User: The target is the class Ib ribonucleoside-diphosphate reductase assembly flavoprotein NrdI, from an unclassified Corynebacterium.

Target sequence: MRPRIHYWSSNSRNTAALAGKLTTPTIRLGDDTIDDYTVLMTPTYEMPRQGDFIPRAVRSWLGRNGQWVIGVIGTGNRSFGCTFCQAAHDIADALHVPVLYRCELMGAPADIAAIDTGLRQHWKYLQHLRHPSPTT

Starting nanobody, numbered sequentially along the chain: QVQLQESGGGLVQAGGSLRLSCAASGTSLKDYNMGWYRQAPGKERELVAGIMDTGNGFYADSVKSRFTISRDNAKNTVYLQMNSLKPEDTAVYYCAAIRYSRPFKSYWGQGTQVTVSS

This is the structural model for those sequences.
Amino acid sequence: MRPRIHYWSSNSRNTAALAGKLTTPTIRLGDDTIDDYTVLMTPTYEMPRQGDFIPRAVRSWLGRNGQWVIGVIGTGNRSFGCTFCQAAHDIADALHVPVLYRCELMGAPADIAAIDTGLRQHWKYLQHLRHPSPTT
Amino acid sequence: QVQLQESGGGLVQAGGSLRLSCAASGTSLKDYNMGWYRQAPGKERELVAGIMDTGNGFYADSVKSRFTISRDNAKNTVYLQMNSLKPEDTAVYYCAAIRYSRPFKSYWGQGTQVTVSS
């Protein structure tokens, strides 16, 4: 399977703008149920209620698809300090997968290159980390 | 500053064996996921074998049962035993040390050439 990213983006559209710059295929998540590995890219809620940094749409999608997520990319604003990309960290901890990258806002060219190159180089390794023997 | 040096490559006849070594300096490898990758001329670098920091190894289908990855944390070294070599195994072999963080961070050796003659 070739690398791909499922993403959600708030009305600020920073995550959607980043997704649009990548050469890795990106898919806006919704009500879908998937059947193969993906990387999740998500922003963090800027004003979380009750310490829940994960966007509701992302949480609902993870309830159906979390088994297929092999890593998480966070987008966010560094002005949050210690909660920068907190949703990505919370998801990664819950799923026992790595945080692959933390990207400020819509990303600089170096961020784009790092994400695209990193996913291409590490895709098969990440699958083995998630499910060490998924084949016959 | 992780520095990796591969050794043990060379020319071998089909059906032969080679053992590659990857010695690390600048850090201890015990906490790293390690891998062997290879790149043939005109092709992309591909994963051959990996060994997790927990010691579990895994392999590409094309080398399964023929290659064995191992680590010796006391010697700070990772090995690839290659048996039943085929001409299709001809490539530059790279050692990688991987700790997932931001950004994607991997350290690569300079590679060692393996050539399998028919």

All structures and outcomes here come from computational predictions of the binding interface, not from measurements.

What happens with Asn33Ile in the binder's CDR1 and Phe104Leu in its CDR3?

Expert: Predicted affinity is much lower. In the starting design, binder Asn33 rests against target Tyr125, while binder Phe104 contacts target Leu100, Tyr101, Gly118, Leu119 and His122. The variant has no reliable placement on the target, so its contacts are unknown, and neither mutation can be blamed alone. The starting design remains the running best.

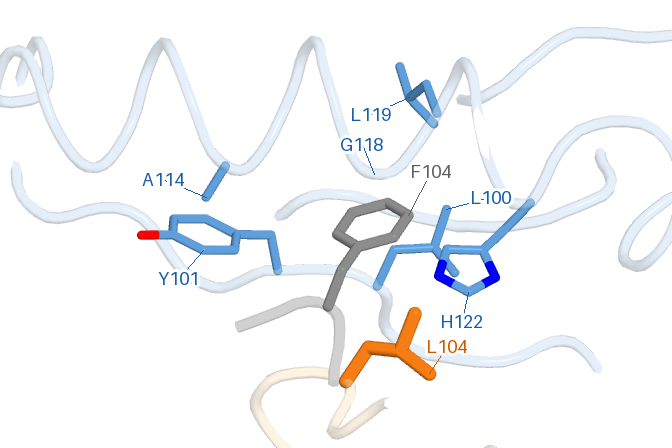
Phe104Leu overlaid on the earlier design's pose near target Leu100, Tyr101 and His122, with the old side chain gray, the new one orange and target residues blue. These views use one predicted model apiece and draw its polar contacts as dashes; the text counts only contacts that most of the models share.

User: How about Tyr100Ser with Ser101Tyr in CDR3?

Expert: This variant comes out behind in the prediction. Binder Tyr100 lies against target Pro98, Leu100, His122, Leu126 and Leu129, whereas serine only grazes Pro98. The binder's new tyrosine at 101 merely brushes target Val99, so moving the ring along seems to uncover a largely hydrophobic patch. Hydrogen bonds form to target His122, but those from the backbone of binder Met34 and Ile51 to target Tyr125 disappear.

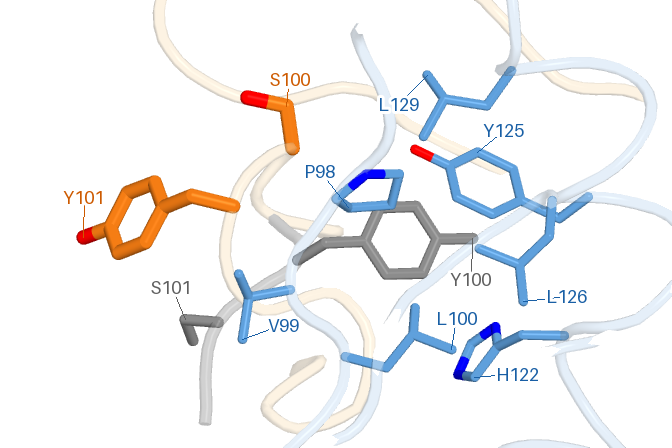
Tyr100Ser and Ser101Tyr, with target Pro98, Val99, Leu100, His122, Leu126 and Leu129.

User: What does Asn33Val do alone?

Expert: It is predicted to be severely damaging. Asparagine sits against target Tyr125, and with valine no dependable complex emerges. The two side chains are similar in size, so the cause may be the loss of the polar amide or valine's branching close to the backbone.

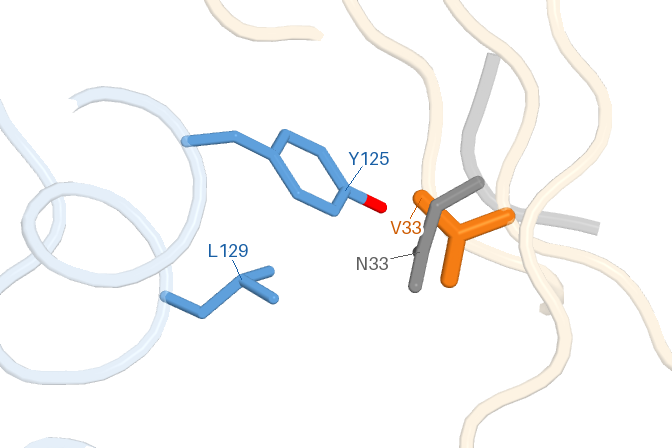
Asn33Val beside target Tyr125 and Leu129.

User: And Gly50Gln with Phe58Trp, both in CDR2?

Expert: The variant is predicted to bind far more weakly. Binder Gly50 lightly touches target Tyr125, and binder Phe58 lies against that tyrosine and target His128. Both mutations add bulk and could crowd the tyrosine, but the variant's position is too uncertain to confirm this.

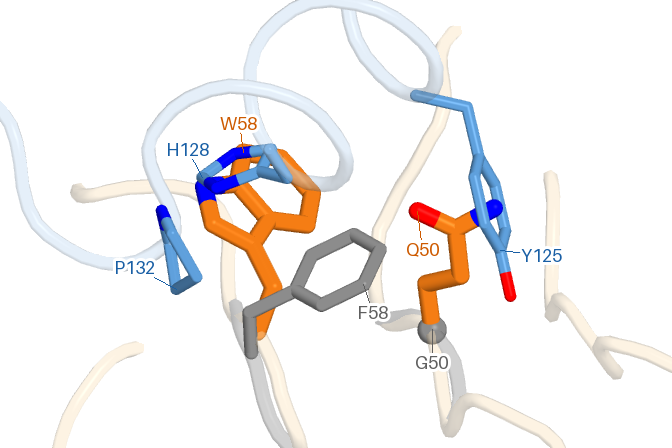
Gly50Gln and Phe58Trp overlaid on the earlier design's pose, with target Tyr125, His128 and Pro132.

User: What about Asn33Ser with the CDR3 mutation Pro103Leu?

Expert: The pair is computed to be unfavorable. Serine keeps the contact with target Tyr125, while leucine trades proline's faint contacts with target Tyr101 and Ala114 for faint ones with Val99 and Leu100. Binder Tyr37, Ser106 and Trp108 gain contacts with target His122, but binder Tyr100 loses target Leu126. That lost hydrophobic packing may matter, though it cannot be traced to either mutation.

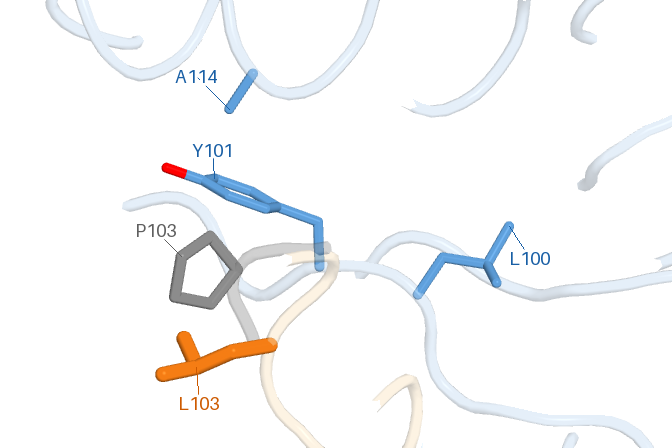
Pro103Leu near target Leu100, Tyr101 and Ala114.

User: How do Arg102Ile and Phe104Ile in CDR3 fare?

Expert: Predicted affinity is higher, and both mutations enter the running best. The binder's Arg102 sits near target Arg78, a like charge. Isoleucine removes that pairing and settles against Val99 and Arg102 of the target. Binder Ile104 touches fewer residues than phenylalanine but retains target Leu100 and His122, and binder Tyr100 gains a hydrogen bond to that histidine. Relief of charge repulsion is a plausible reason, although the two mutations are not tested separately.

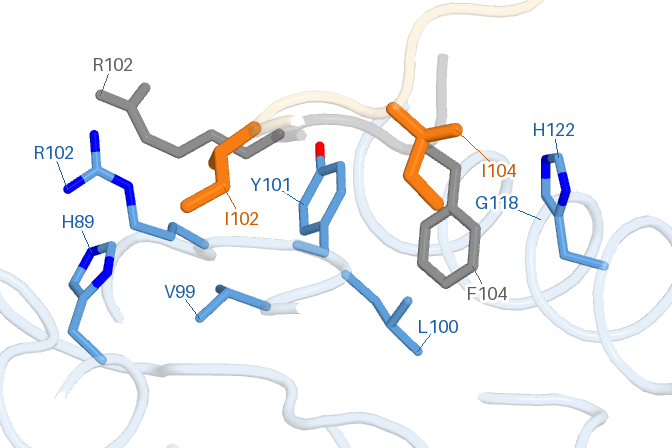
Arg102Ile and Phe104Ile, with target Val99, Leu100, Tyr101, Arg102 and His122.

User: What is the effect of Ile98Lys in CDR3?

Expert: It falls far behind the running best in the prediction. Binder Ile98 presses against target His122 and Tyr125, and the lysine variant has no trustworthy docked arrangement. A compact hydrophobic side chain probably suits these rings better than a long, charged one that is costly to bury.

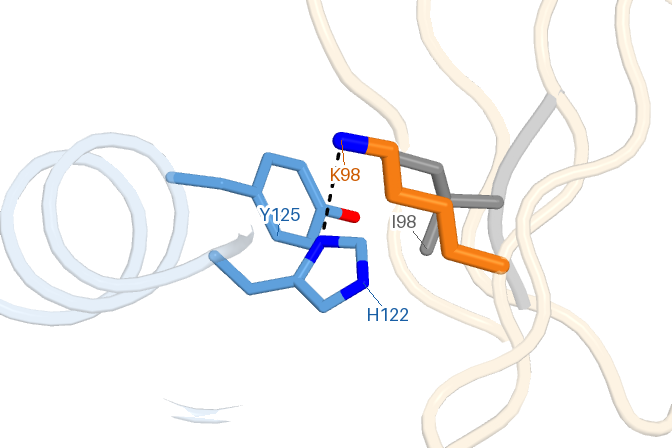
Ile98Lys beside target His122 and Tyr125.

User: And Phe58Trp by itself?

Expert: This mutation is computed to be strongly unfavorable. Tryptophan meets target Tyr125 and His128 just as phenylalanine does, so the contacts do not explain the drop. The larger ring may fit less well, but that is an inference.

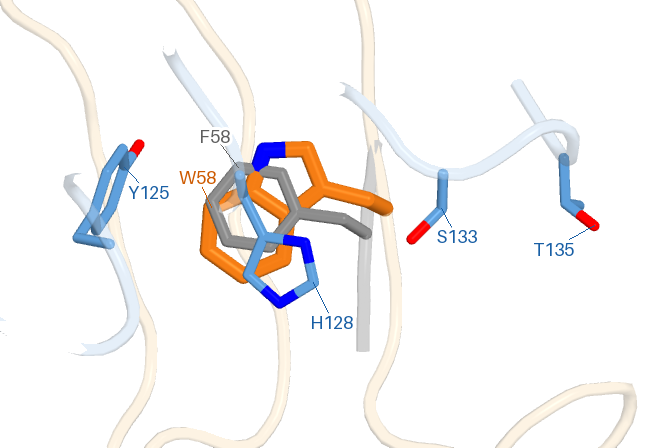
Phe58Trp with target Tyr125, His128, Ser133 and Thr135.

User: What comes of Asn33Leu with the CDR2 mutation Met52Arg?

Expert: Predicted affinity is lower. Binder Leu33 reaches target Leu129 as well as Tyr125. At binder position 52, methionine's packing against target His128, Leu129 and Pro132 gives way to a hydrogen bond from arginine to the Leu129 backbone. The binder also shifts, gaining hydrogen bonds through Tyr37, Ile104 and Ser106, while its Ile51 loses the bond to target Tyr125 and its Tyr100 leaves target His122. The new bonds apparently do not repay the disturbed fit.

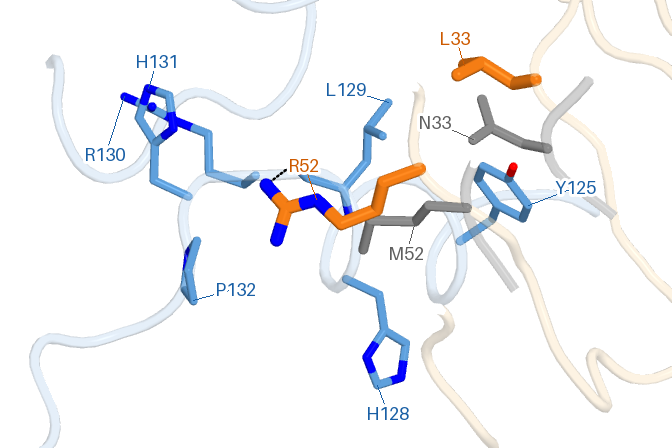
Asn33Leu and Met52Arg, with target Tyr125, His128, Leu129 and Pro132.

User: How does Phe58Leu with Ile98Asn compare?

Expert: Together they are predicted to be highly damaging. Binder Phe58 and Ile98 both contact target Tyr125, and reach target His128 and His122 respectively. Removing an aromatic ring and making a hydrophobic residue polar may strip away much of the tyrosine's packing, but there is no reliable model of the new contacts.

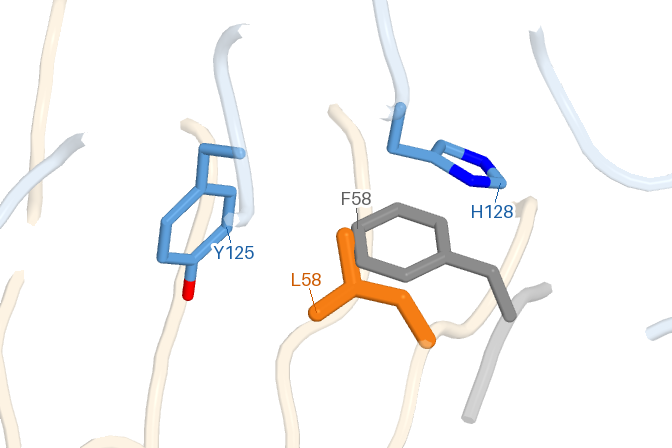
Phe58Leu beside target Tyr125 and His128.

User: What about Tyr100Phe?

Expert: The variant is predicted to bind more tightly, so Tyr100Phe joins Arg102Ile and Phe104Ile in the running best. The ring still lies against target Pro98, His122, Tyr125, Leu126 and Leu129, though the hydrogen bond to His122 is gone. Binder Ile102 and Pro103 also gain packing against target Tyr101. This mostly nonpolar patch seems to reward the ring itself, and the hydroxyl may cost more to bury than its bond returns.

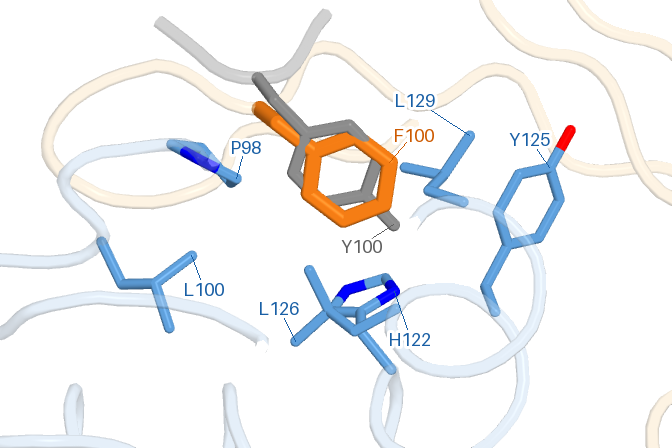
Tyr100Phe among target Pro98, Leu100, His122, Tyr125, Leu126 and Leu129.

User: And Gly50Ala with the CDR3 mutation Ser106Thr?

Expert: Predicted affinity is far lower. Both positions go from glancing contact to closer contact: binder Ala50 presses on target Tyr125, and binder Thr106 both touches and hydrogen-bonds to target His122. Meanwhile, binder Phe100 loses its contact with that histidine. The added methyl groups may crowd an already close fit, so new contacts need not mean a better interface.

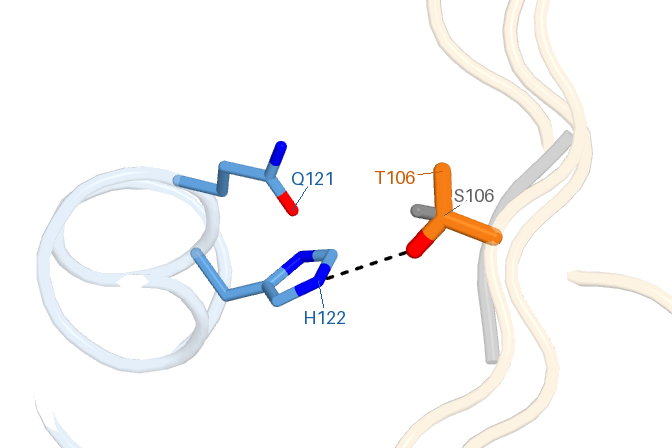
Ser106Thr beside target Gln121 and His122.

User: What happens with Asn56Arg in CDR2 and Pro103Arg in CDR3?

Expert: This variant comes out ahead in the prediction, and both mutations are carried into the running best. Binder Asn56 has no consistent contact, whereas arginine reaches target Thr135. Binder Arg103 keeps proline's packing against target Tyr101 and adds a hydrogen bond to it.

Elsewhere, binder Tyr37 gains packing and a hydrogen bond with target His122, and binder Phe100 picks up target Leu100. In exchange, binder Ile102 loses packing against target Val99 and Tyr101, and binder Ile104 against target His122. Long polar side chains plausibly suit these outlying positions, but neither arginine can take the credit alone.

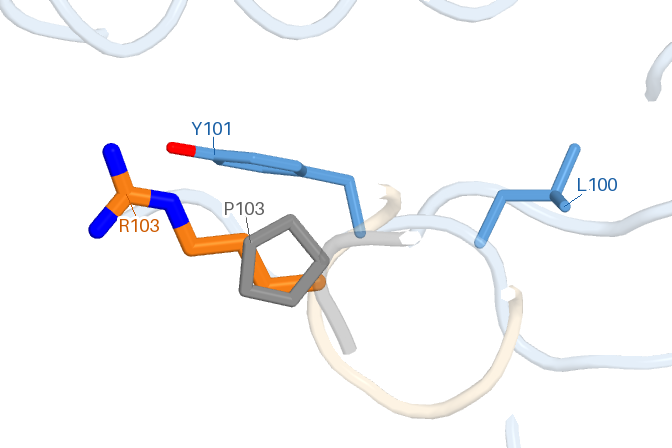
Pro103Arg with target Leu100 and Tyr101.

User: How about Gly50Arg with Phe58Leu?

Expert: The combination is computed to be very unfavorable. It puts a large, charged side chain where glycine just skims target Tyr125, and removes the ring lying against target Tyr125 and His128. The binder cannot be placed with any certainty. Every replacement of binder Gly50 so far accompanies a large predicted loss, suggesting little room there, although each comes with another mutation.

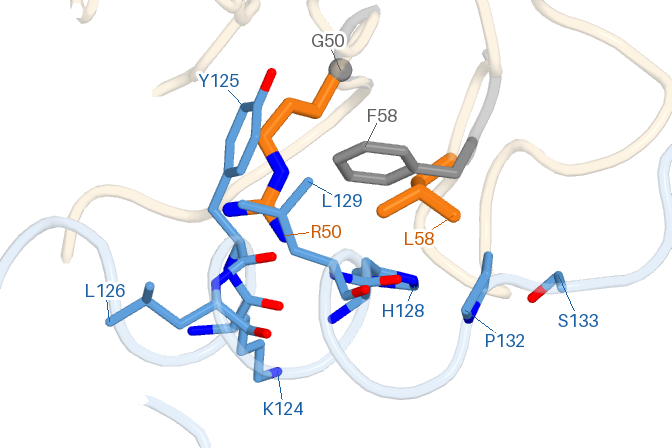
Gly50Arg and Phe58Leu overlaid on the earlier design's pose, with target Lys124, Tyr125, His128 and Leu129.

User: What do Met52Leu and Tyr59Leu in CDR2 do?

Expert: They are predicted to be tolerated, with affinity about the same, and the running best stays as it is. Leucine at binder position 52 preserves methionine's hydrophobic contact with target Leu129. At position 59, tyrosine and leucine both only brush target His128, so there is probably little to gain or lose.

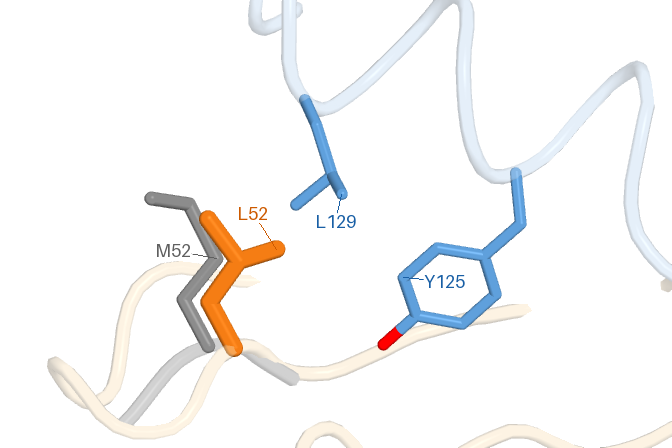
Met52Leu near target Tyr125 and Leu129.

User: And Gly50Ala with Ile98Gly?

Expert: This variant is predicted to bind much more weakly. Alanine adds bulk beside target Tyr125, while glycine at 98 removes the side chain that contacts target His122 and Tyr125. No credible bound structure emerges. Crowding at one position, or a cavity and a looser CDR3 at the other, could be responsible.

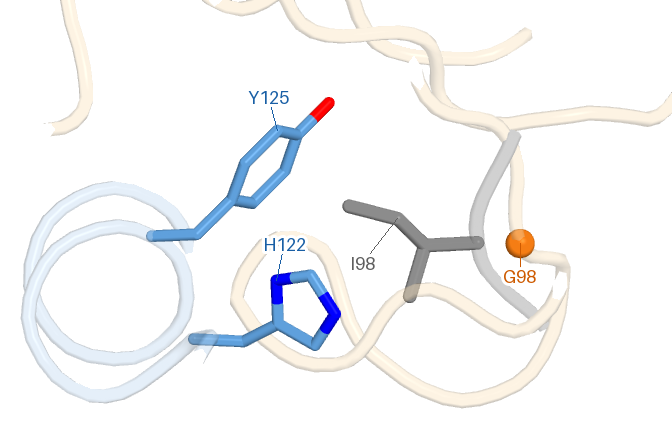
Ile98Gly overlaid on the earlier design's pose, with target His122 and Tyr125.

User: What about Tyr59His with Phe100Met?

Expert: Predicted affinity is essentially unchanged, and neither mutation is kept. Binder His59, like the tyrosine, makes only marginal contact with target His128. Binder Met100 retains target Pro98, Tyr125, Leu126 and Leu129 while giving up Leu100 and His122. This suggests that hydrophobic bulk matters more here than aromaticity.

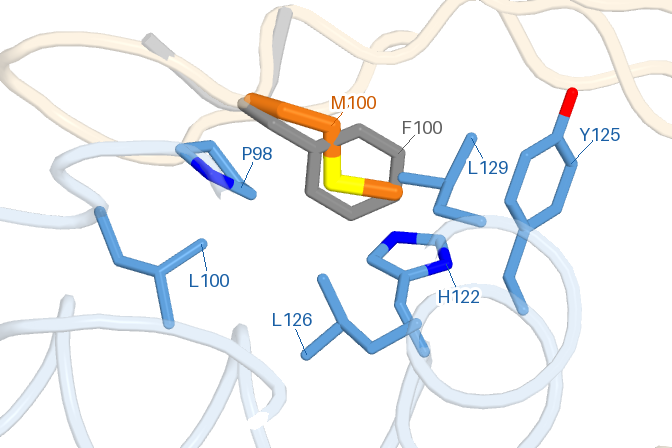
Phe100Met among target Pro98, Leu100, His122, Tyr125, Leu126 and Leu129.

User: Which design is best overall, and what does this target want from a binder?

Expert: The best design carries Asn56Arg, Tyr100Phe, Arg102Ile, Pro103Arg and Phe104Ile. Its predicted affinity is much higher than the starting design's, and its interface is modelled with confidence.

Final sequence: QVQLQESGGGLVQAGGSLRLSCAASGTSLKDYNMGWYRQAPGKERELVAGIMDTGRGFYADSVKSRFTISRDNAKNTVYLQMNSLKPEDTAVYYCAAIRFSIRIKSYWGQGTQVTVSS

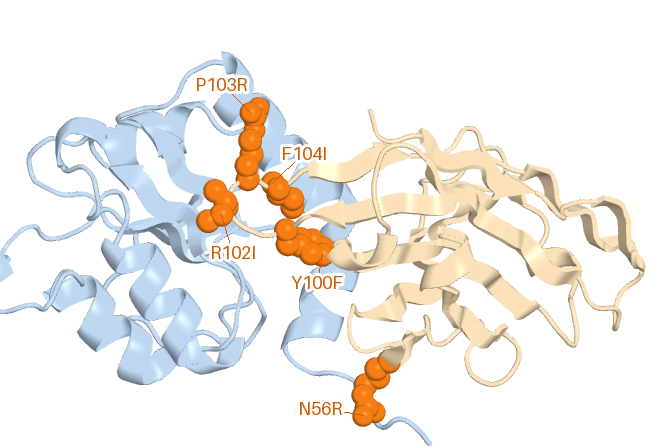
The whole final complex, with the target pale blue, the binder pale orange and side chains that differ from the start as orange spheres.

The predictions favor a close fit around the target helix bearing His122 and Tyr125. Binder Asn33, Leu47, Phe58 and Ile98 surround that tyrosine, and the backbone of Met34 and Ile51 hydrogen-bonds to it. Single mutations support keeping asparagine at 33, phenylalanine at 58 and hydrophobic isoleucine at 98, while the case for glycine at 50 rests on paired mutations. Binder Tyr37, Ser106 and Trp108 engage target His122, though such contacts also appear in variants with lower predicted affinity.

Binder position 100 does best with a large nonpolar side chain against target Pro98, Leu126 and Leu129: phenylalanine is favored over tyrosine, and methionine appears acceptable. Isoleucines at binder positions 102 and 104 are favored as a pair, and in the final model their backbone hydrogen-bonds to that of target Val99, Leu100 and Arg102. Arginines at binder positions 56 and 103 are likewise favored together, reaching target Thr135 and Tyr101. Binder position 52 appears to accept methionine or leucine, and 59 looks permissive.

On the binder, the predictions argue against added bulk at 50 or 58, branching near the backbone at 33, charged, polar or absent side chains at 98, a small polar residue at 100 and, more tentatively, a positive charge at 102 near target Arg78.